The target was a class I SAM-dependent methyltransferase from Mycobacteriaceae.

Target sequence: MALEFGVGKGESTRIIAEHMPVIGFDSFTGLPEDWREGFPKGSFAHKPPAINNTRLVIGRYADTLPGFTFPECGLVHIDCDLYSSTATALEHLQLKPGTYVVFDEWHSYDGCEDHEMKAWREYADRTGINWCVVGHSHEAWAIRIT

Starting binder sequence: QRVFRVDDLEITVRRRGSASDDDLEELLRLIRFLLRPYEALDEEDRDEYARQMILQLIVQAYELRPKNGADIDIEIEVRPRR

Structure prediction before any mutation:
């Protein structure tokens, strides 16, 4: 089973859902705040997609994640772009050894200081969780909990 | 170790754990399949394609995990050359 934070049009959701059940978290109202030049609050708003093998939990993370009972999962995809959204999602997860976490935007773009790597490193430093890199491109990184 | 190089992209695959030869070969076949269209893409489409490719490869690595709890420890490194 997989969790996905940030669904949008469901492109990555469909990739995962072909292989395993997915629970996707998105408000579908776009960015909760400005992200970077050219991406103001409300960017990426989209109607919820219909995707087989997928459950959508619709709402802002602050509203949907407290009290949510997460099933056991081996894959987490972080595709929410913002540090604040990533940090919020991480606070509610119980990441076990062997779990893969895929970040859509690990590094910041030029001039952007808030990014998924910052949220992850702060979370890892605070919790003492052990992890290793298992793949990356320019911006997307995959890690595994050890 | 296997290395795939296509233009501005390099993928390295290493088996670190107890993954079987069949499991590794299945992943290598997926990589070859995913790399075929890459050469025809323009620069912006390549970055988006690589992002999706990483997700697909990780999903495959997870799906290939043995039921007895042994991990497939396959390291994938994608390097844009720019």
């Amino acid at each position: 089973m997989a969790l996905e934070f940030g669904v949008g049009k469901g492109e990555s959701t469909r990739i995962i859902a072909e292989h395993m059940p997915v629970i996707g978290f998105d408000s579908f109202t776009g960015l909760p705040e400005d992200w970077r030049e050219g991406f103001p609050k409300g960017s990426f708003a989209h109607k919820p997609p219909a995707i087989n093998n997928t459950r959508l939990v619709i709402g802002r993370y602050a509203d949907t994640l407290p009290g949510f009972t997460f099933p056991e999962c081996g894959l987490v995809h972080i595709d929410c772009d913002l540090y604040s959204s990533t940090a919020t999602a991480l606070e509610h997860l119980q990441l076990k050894p062997g779990t893969y976490v895929v970040f859509d935007e690990w590094h910041s773009y030029d001039g952007c200081e808030d990014h998924e790597m910052k949220a992850w490193r702060e979370y890892a430093d605070r919790t003492g969780i052990n992890w290793c890199v298992v793949g990356h491109s320019h911006e997307a990184w995959a890690i595994r909990i050890t | 170790q296997r290395v795939f190089r296509v233009d501005d992209l390099e993928i390295t695959v290493r088996r670190r754990g107890s993954a079987s030869d069949d499991d590794l070969e299945e992943l290598l076949r997926l990589i070859r399949f995913l790399l075929r269209p890459y050469e025809a893409l323009d620069e912006e489409d390549r970055d988006e394609y690589a992002r999706q490719m990483i997700l697909q490869l990780i999903v495959q690595a997870y799906e290939l995990r043995p039921k007895n709890g042994a991990d497939i420890d396959i390291e994938i490194e994608v390097r844009p050359r720019r």

The structures and binding effects described here, however plausible, were computed and not measured.

## Round 1: Positions 54 and 55

It seemed that Ile54Leu and Leu55Gln, placed in the starting design, were unfavorable to predicted binding. In the binder's second helix, Ile54 had rested on target His136 and Ser137, and Leu55 on target Ser12, Ile15, Ile16, His77 and Val102. The variant could not be placed reliably on the target, perhaps because a polar amide suited the largely hydrophobic site of Leu55 poorly. The starting binder remained the working design.

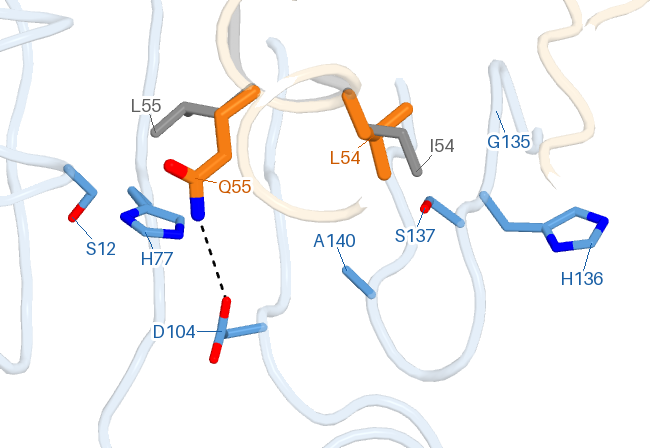
Ile54Leu and Leu55Gln near target Ser12, His77 and His136, with old side chains gray, new ones orange and target residues blue. Throughout, dashed lines are the polar contacts of just the one model drawn; the text counts only contacts that most of the models share.

## Round 2: Positions 16, 54 and 79

All told, the Arg16Thr, Ile54Leu and Arg79Ile variant was predicted to bind more strongly, and it became the working design. Leu54 kept target His136 and exchanged Ser137 for Gly135 and Ala140. In the binder's third strand, Ile79 lay against target His136 and Ser137, where arginine had found no lasting partner. Loop position 16 made no steady contact either way. Added nonpolar packing plausibly helped, and the result cast suspicion on Gln55 in round 1.

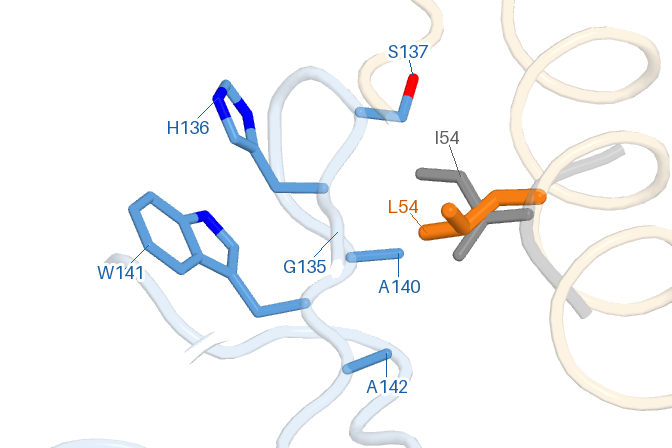
Ile54Leu beside target Gly135, His136, Ser137 and Ala140.

## Round 3: Positions 55 and 77

In a word, the prediction for Leu55Phe with Glu77Asp was worse. Phe55 touched the same five target residues as leucine, while Asp77, in the third strand, kept a hydrogen bond to target His136 and added another to its backbone. These contacts did not explain the decline, though the rigid ring may have fitted less comfortably.

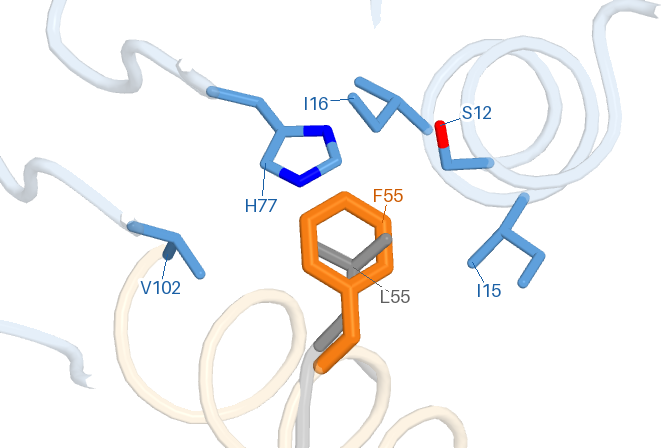
Leu55Phe among target Ser12, Ile15, Ile16, His77 and Val102.

## Round 4: Positions 76 and 78

The binder with Ile76Val and Val78Ala was expected to bind less avidly than the working design. Both residues lay in the third strand, which paired with the target backbone. Position 76 lost its backbone pairing with target Val134, and position 78 lost its hydrogen bonds to target His136 and Ser137. The larger side chains had probably helped hold the strand in place.

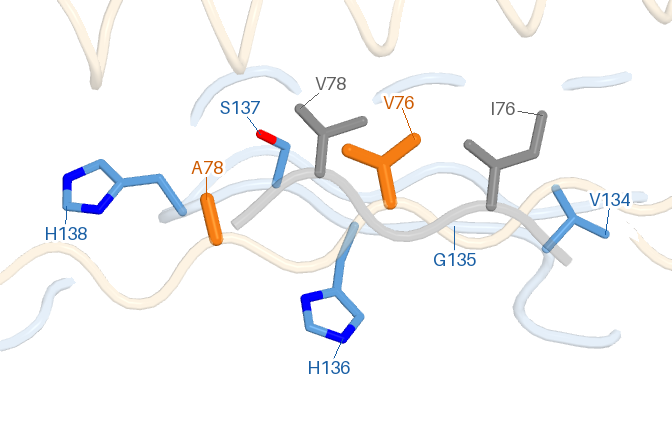
Ile76Val and Val78Ala along target Val134 to His138.

## Round 5: Positions 54 and 65

Predicted affinity with Leu54Asn and Arg65Ser showed a steep decline from the working design. Asn54 touched target His136 and Ser137 but gave up Gly135 and Ala140. In the binder's loop, Ser65 only grazed target Tyr100, against which arginine had lain. Both edits withdrew packing surface, and sheltering an amide from water may have added to the cost.

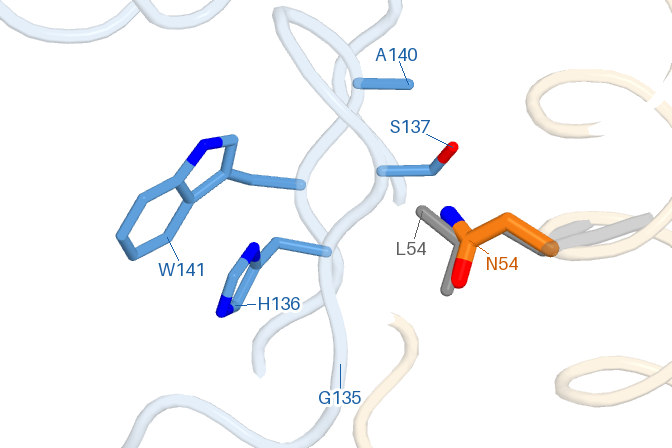
Leu54Asn beside target Gly135, His136, Ser137 and Ala140.

## Round 6: Positions 53 and 71

Carrying Met53Val and Asp71Pro, the modelled complex appeared more stable, and both edits entered the working design. Helix position 53 had no steady target contact before or after. Pro71 still lay against target Arg144 but gave up the aspartate's salt bridge, while binder Leu54 gained target Ser137. Proline may have stiffened the loop leading into the third strand, although the contacts did not settle the cause.

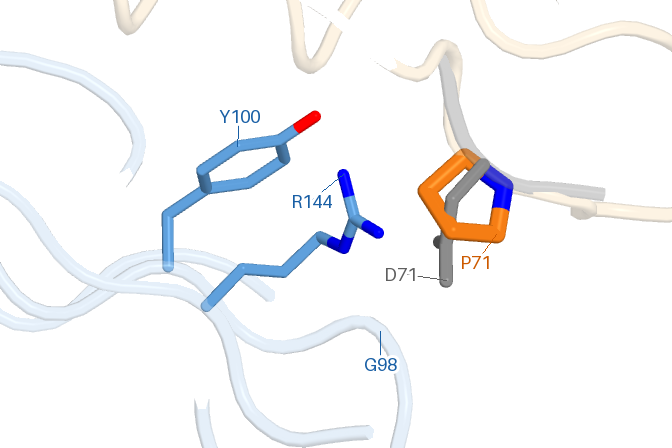
Asp71Pro near target Tyr100 and Arg144.

## Round 7: Positions 55 and 61

Leu55Asn and Ala61Tyr, placed in the working design, seemed highly unfavorable to predicted binding. No trustworthy arrangement of the complex emerged. As in round 1, an amide had replaced the leucine that lay against target Ile16 and Val102. Crowding was also possible, since a bulky ring replaced a helical alanine that had just brushed target Tyr100.

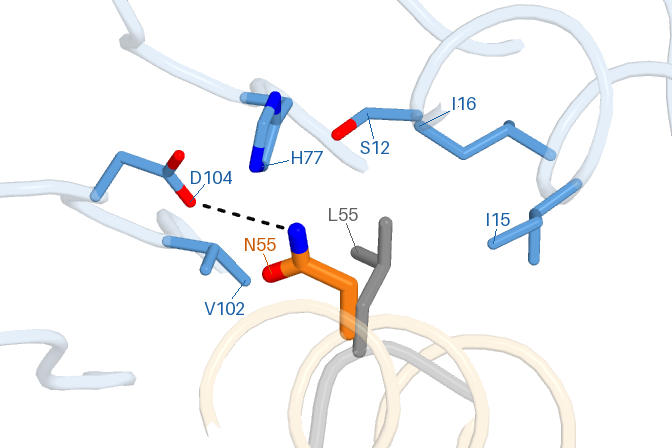
Leu55Asn near target Ile15, Ile16, His77 and Val102.

## Round 8: Positions 71 and 80

On balance, the Pro71Glu and Pro80Asp variant was predicted to bind far more weakly. Glu71 restored a salt bridge to target Arg144, but Asp80, at the end of the third strand, lost the proline's packing and backbone hydrogen bond to target His138. Binder Ile76 also lost its pairing with target Val134. Removing both prolines may have loosened the strand more than a salt bridge could repay.

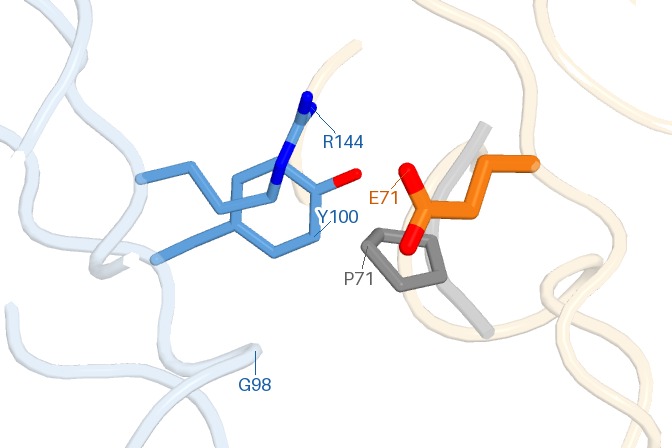
Pro71Glu near target Tyr100 and Arg144.

## Round 9: Positions 51 and 55

For Arg51Glu with Leu55Lys, the computed verdict was worse. Arg51, in the second helix, had formed salt bridges with target Asp104 and Glu139, whereas glutamate brought a like charge close to Asp104. Lys55 bridged to Asp104 and hydrogen-bonded to target Ser12, but abandoned Ile15, Ile16 and Val102. The new polar contacts apparently could not offset the repulsion and lost packing.

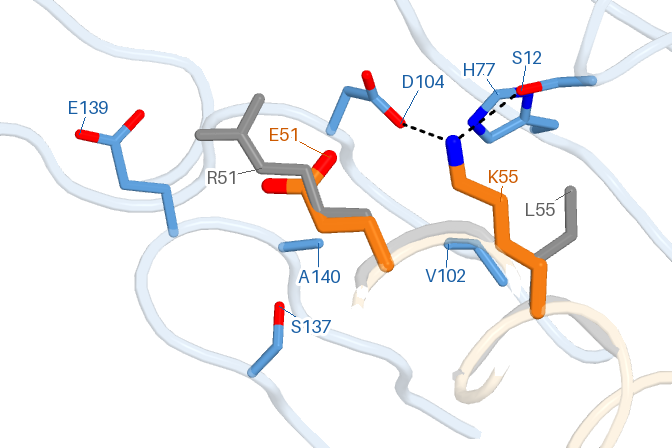
Arg51Glu and Leu55Lys near target Ser12, Val102, Asp104 and Glu139.

## Round 10: Positions 48 and 59

With Glu48Arg and Val59Ile, the binder was expected to hold the target more avidly, and both helix edits joined the working design. Glu48 had sat near the like charge of target Glu11, and arginine turned that encounter into a salt bridge. Ile59, one carbon larger than valine, extended its packing from target His19 to Ile16 and Leu75. Either change could have supplied the gain.

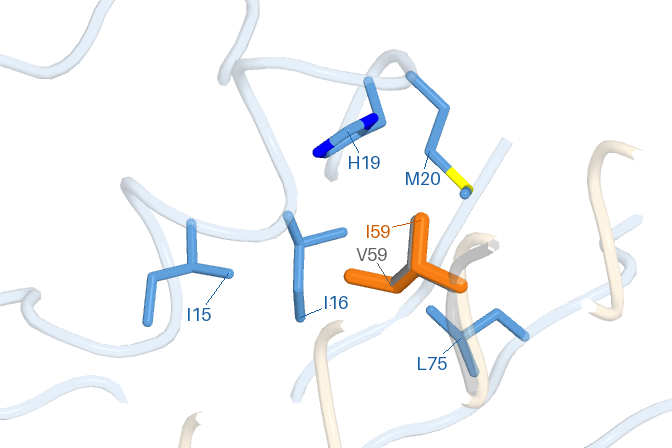
Val59Ile among target Ile16, His19 and Leu75.

## Round 11: Positions 56 and 80

Computed affinity with Gln56Arg and Pro80Asp fell below that of the working design. On the helix, Arg56 kept the glutamine's contact with target Ile15 and added a salt bridge to Glu18. Asp80 still touched target His138 but again lacked the backbone hydrogen bond, suggesting that the strand's end preferred proline.

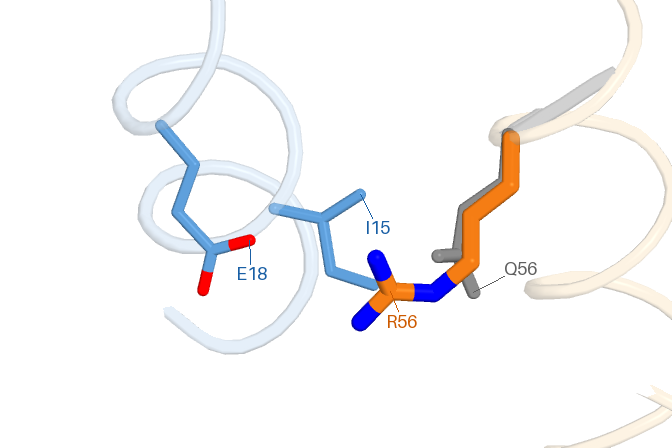
Gln56Arg beside target Ile15 and Glu18.

## Round 12: Positions 56 and 61

Bearing Gln56Arg and Ala61Met, the modelled complex appeared about as stable as the working design, and neither edit was kept. Arg56 again bridged to target Glu18, and Met61 lay against target Tyr100, which alanine had hardly reached. The extra contacts brought no evident benefit, perhaps because ordering long, flexible side chains carries a cost. The comparison also pointed toward Asp80 as the liability in round 11.

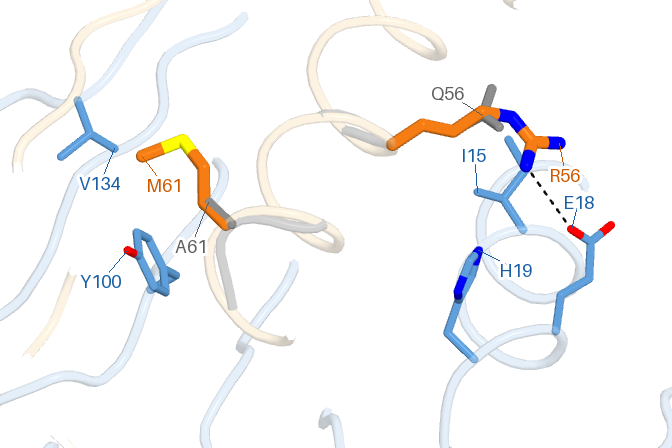
Gln56Arg and Ala61Met near target Ile15, Glu18 and Tyr100.

## Round 13: Positions 58 and 61

It seemed that Ile58Val with Ala61Met was detrimental to predicted binding. Ile58, in the second helix, had touched target Tyr100, Val102 and Ala142, and the shorter valine no longer reached Ala142. Met61 touched target Tyr100 and Val134. Since methionine had been tolerated in round 12, incomplete filling at position 58 was the likelier cause.

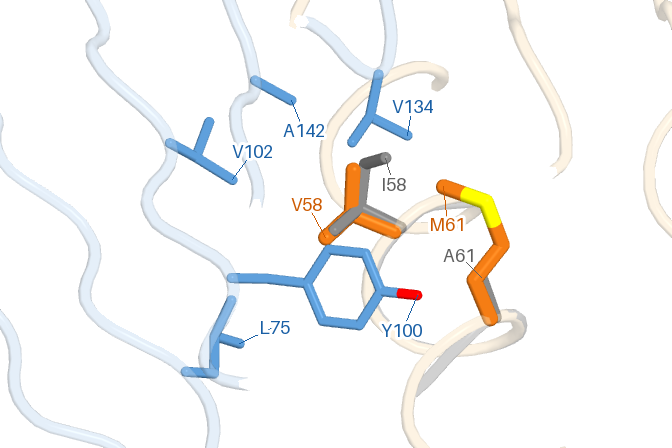
Ile58Val and Ala61Met near target Tyr100, Val102, Val134 and Ala142.

## Round 14: Positions 59 and 72

Overall, the Ile59His and Ile72Phe variant was predicted to bind much more weakly. His59 kept target Ile16 and His19 but lost Leu75, and binder Glu63 lost its hold on His19. The backbone of loop residue 72 switched its hydrogen bond from target Arg144 to Tyr100. A polar ring probably served the hydrophobic patch less well than isoleucine, though the loop change may also have mattered.

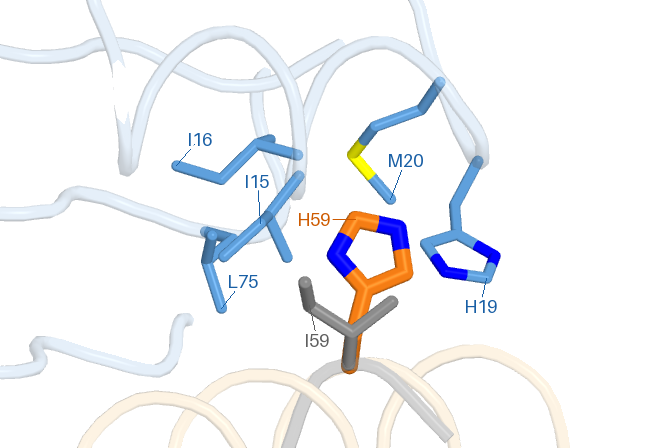
Ile59His among target Ile16, His19 and Leu75.

## Round 15: Positions 6, 60 and 75

The prediction for Val6Ala, Gln60Leu and Glu75Leu was, in short, far worse. Binder Leu75 added target Val133 to the glutamate's contact with Val134, and helical Leu60 merely skimmed target His19. Farther along the third strand, binder Val78 and Pro80 lost backbone hydrogen bonds to target Ser137 and His138. Position 6, in the first strand, made no steady target contact, so any harm there probably came through the binder's own fold.

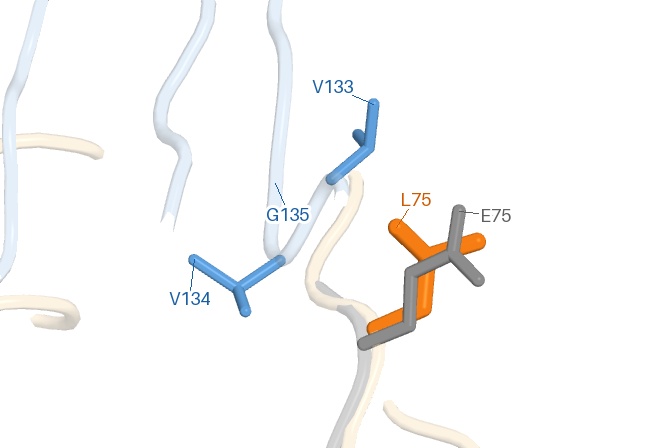
Glu75Leu beside target Val133, Val134 and Gly135.

## Round 16: Positions 61, 63 and 73

The binder with Ala61Met, Glu63Leu and Asp73Asn was expected to bind far less avidly. Met61 again touched target Tyr100. Helical Leu63 lay against target His19 and Met20 but could not reproduce the glutamate's hydrogen bond to His19. In the loop, Asn73 reduced a salt bridge with target Arg144 to a hydrogen bond. Binder Arg48 also lost its salt bridge, and two backbone hydrogen bonds near the strand's end disappeared. Added nonpolar contact apparently did not replace these polar links.

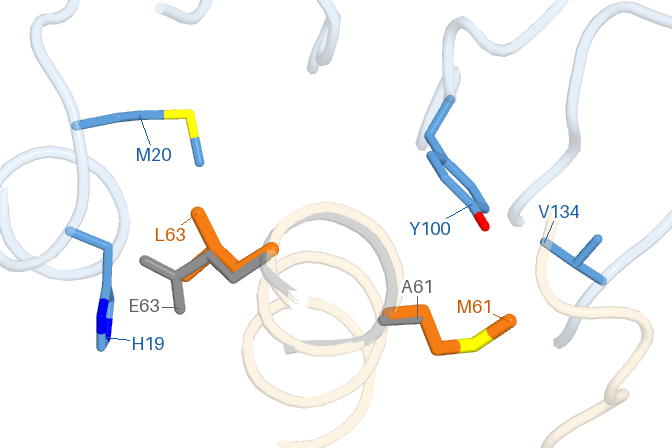
Ala61Met and Glu63Leu near target His19, Met20 and Tyr100.

## Round 17: Positions 63 and 65

Modelled affinity with Glu63Arg and Arg65Phe declined from the working design. Arg63 scarcely reached target His19, losing both packing and the hydrogen bond, while neither residue at loop position 65 held a steady target contact. Together with round 16, this suggested that His19 favored a carboxylate partner.

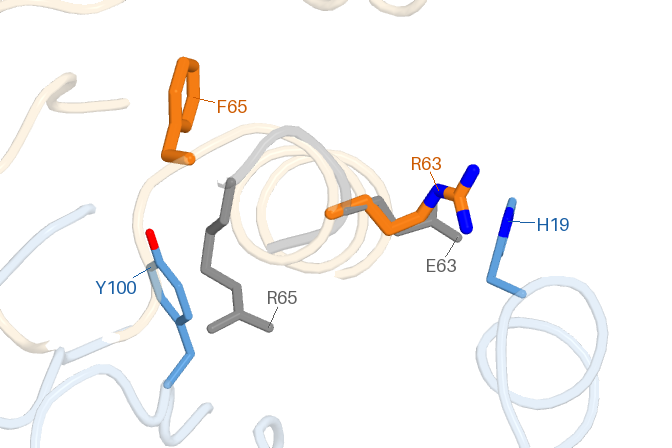
Glu63Arg and Arg65Phe with target His19 and Tyr100.

## Round 18: Positions 54 and 77

Carrying Leu54Ala and Glu77Val, the computed complex appeared much less stable. Ala54 touched target Trp141 but surrendered Gly135, His136, Ser137 and Ala140, and neighboring binder Leu55 and Ile58 lost target Val102 and Tyr100, respectively. Val77 stayed against target His136, as glutamate had. Removing the leucine's bulk most likely unsettled the helix's packing.

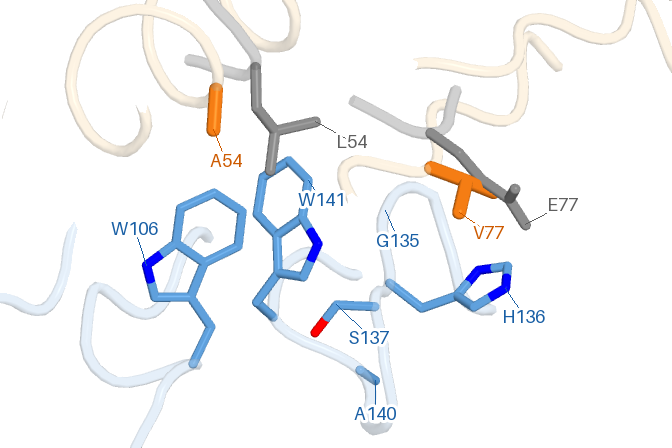
Leu54Ala and Glu77Val near target His136, Ser137, Ala140 and Trp141.

## Round 19: Positions 47 and 74

Asp47Asn and Ile74Val, placed in the working design, seemed strongly unfavorable to predicted binding. Before and after, helix position 47 only grazed target His138, and strand position 74 only grazed target Val134. Elsewhere, binder Arg48 lost its salt bridge to target Glu11, and binder Ile72 its backbone hydrogen bond to target Arg144. The edited residues' own contacts did not explain so large an effect.

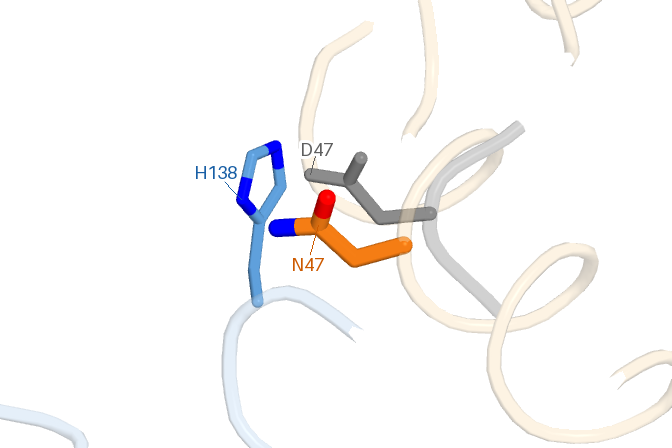
Asp47Asn near target His138.

## The final design

The working design from round 10 was the best overall, with a confidently modelled interface and far better predicted binding than the start. It carried Arg16Thr, Glu48Arg, Met53Val, Ile54Leu, Val59Ile, Asp71Pro and Arg79Ile.

Final binder sequence: QRVFRVDDLEITVRRTGSASDDDLEELLRLIRFLLRPYEALDEEDRDRYARQVLLQLIIQAYELRPKNGAPIDIEIEVIPRR

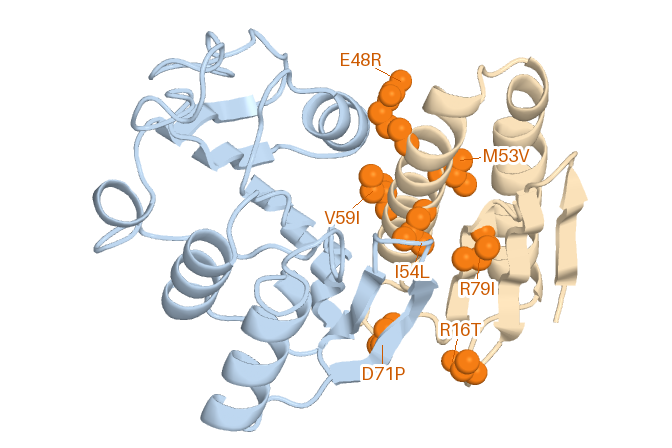
The final complex, with the target pale blue, the binder pale orange and side chains that differ from the start as orange spheres.

## What the target favored

Because edits came in groups, individual preferences remained inferences. The predictions favored a helix with a well-filled aliphatic face: Leu54 against target Gly135 to Ser137 and Ala140, Leu55 against target Ile16, His77 and Val102, Ile58 against target Tyr100, Val102 and Ala142, and Ile59 against target Ile16, His19 and Leu75. Binder Tyr62, never varied, extended this face to target Met20, Gly74 and Tyr100.

Around that core, they favored complementary polar partners: binder Arg48 for target Glu11, Arg51 for target Asp104, Glu63 for target His19 and Asp73 for target Arg144. They also favored a strand paired with target Val134 to His138, with branched side chains at binder positions 76, 78 and 79 and flanking prolines at 71 and 80.

The changes to avoid, by these predictions, were smaller or polar residues on the aliphatic face, an aromatic ring at position 55, acids facing target Glu11 or Asp104, and extra side-chain contacts gained at the expense of the strand's backbone hydrogen bonds.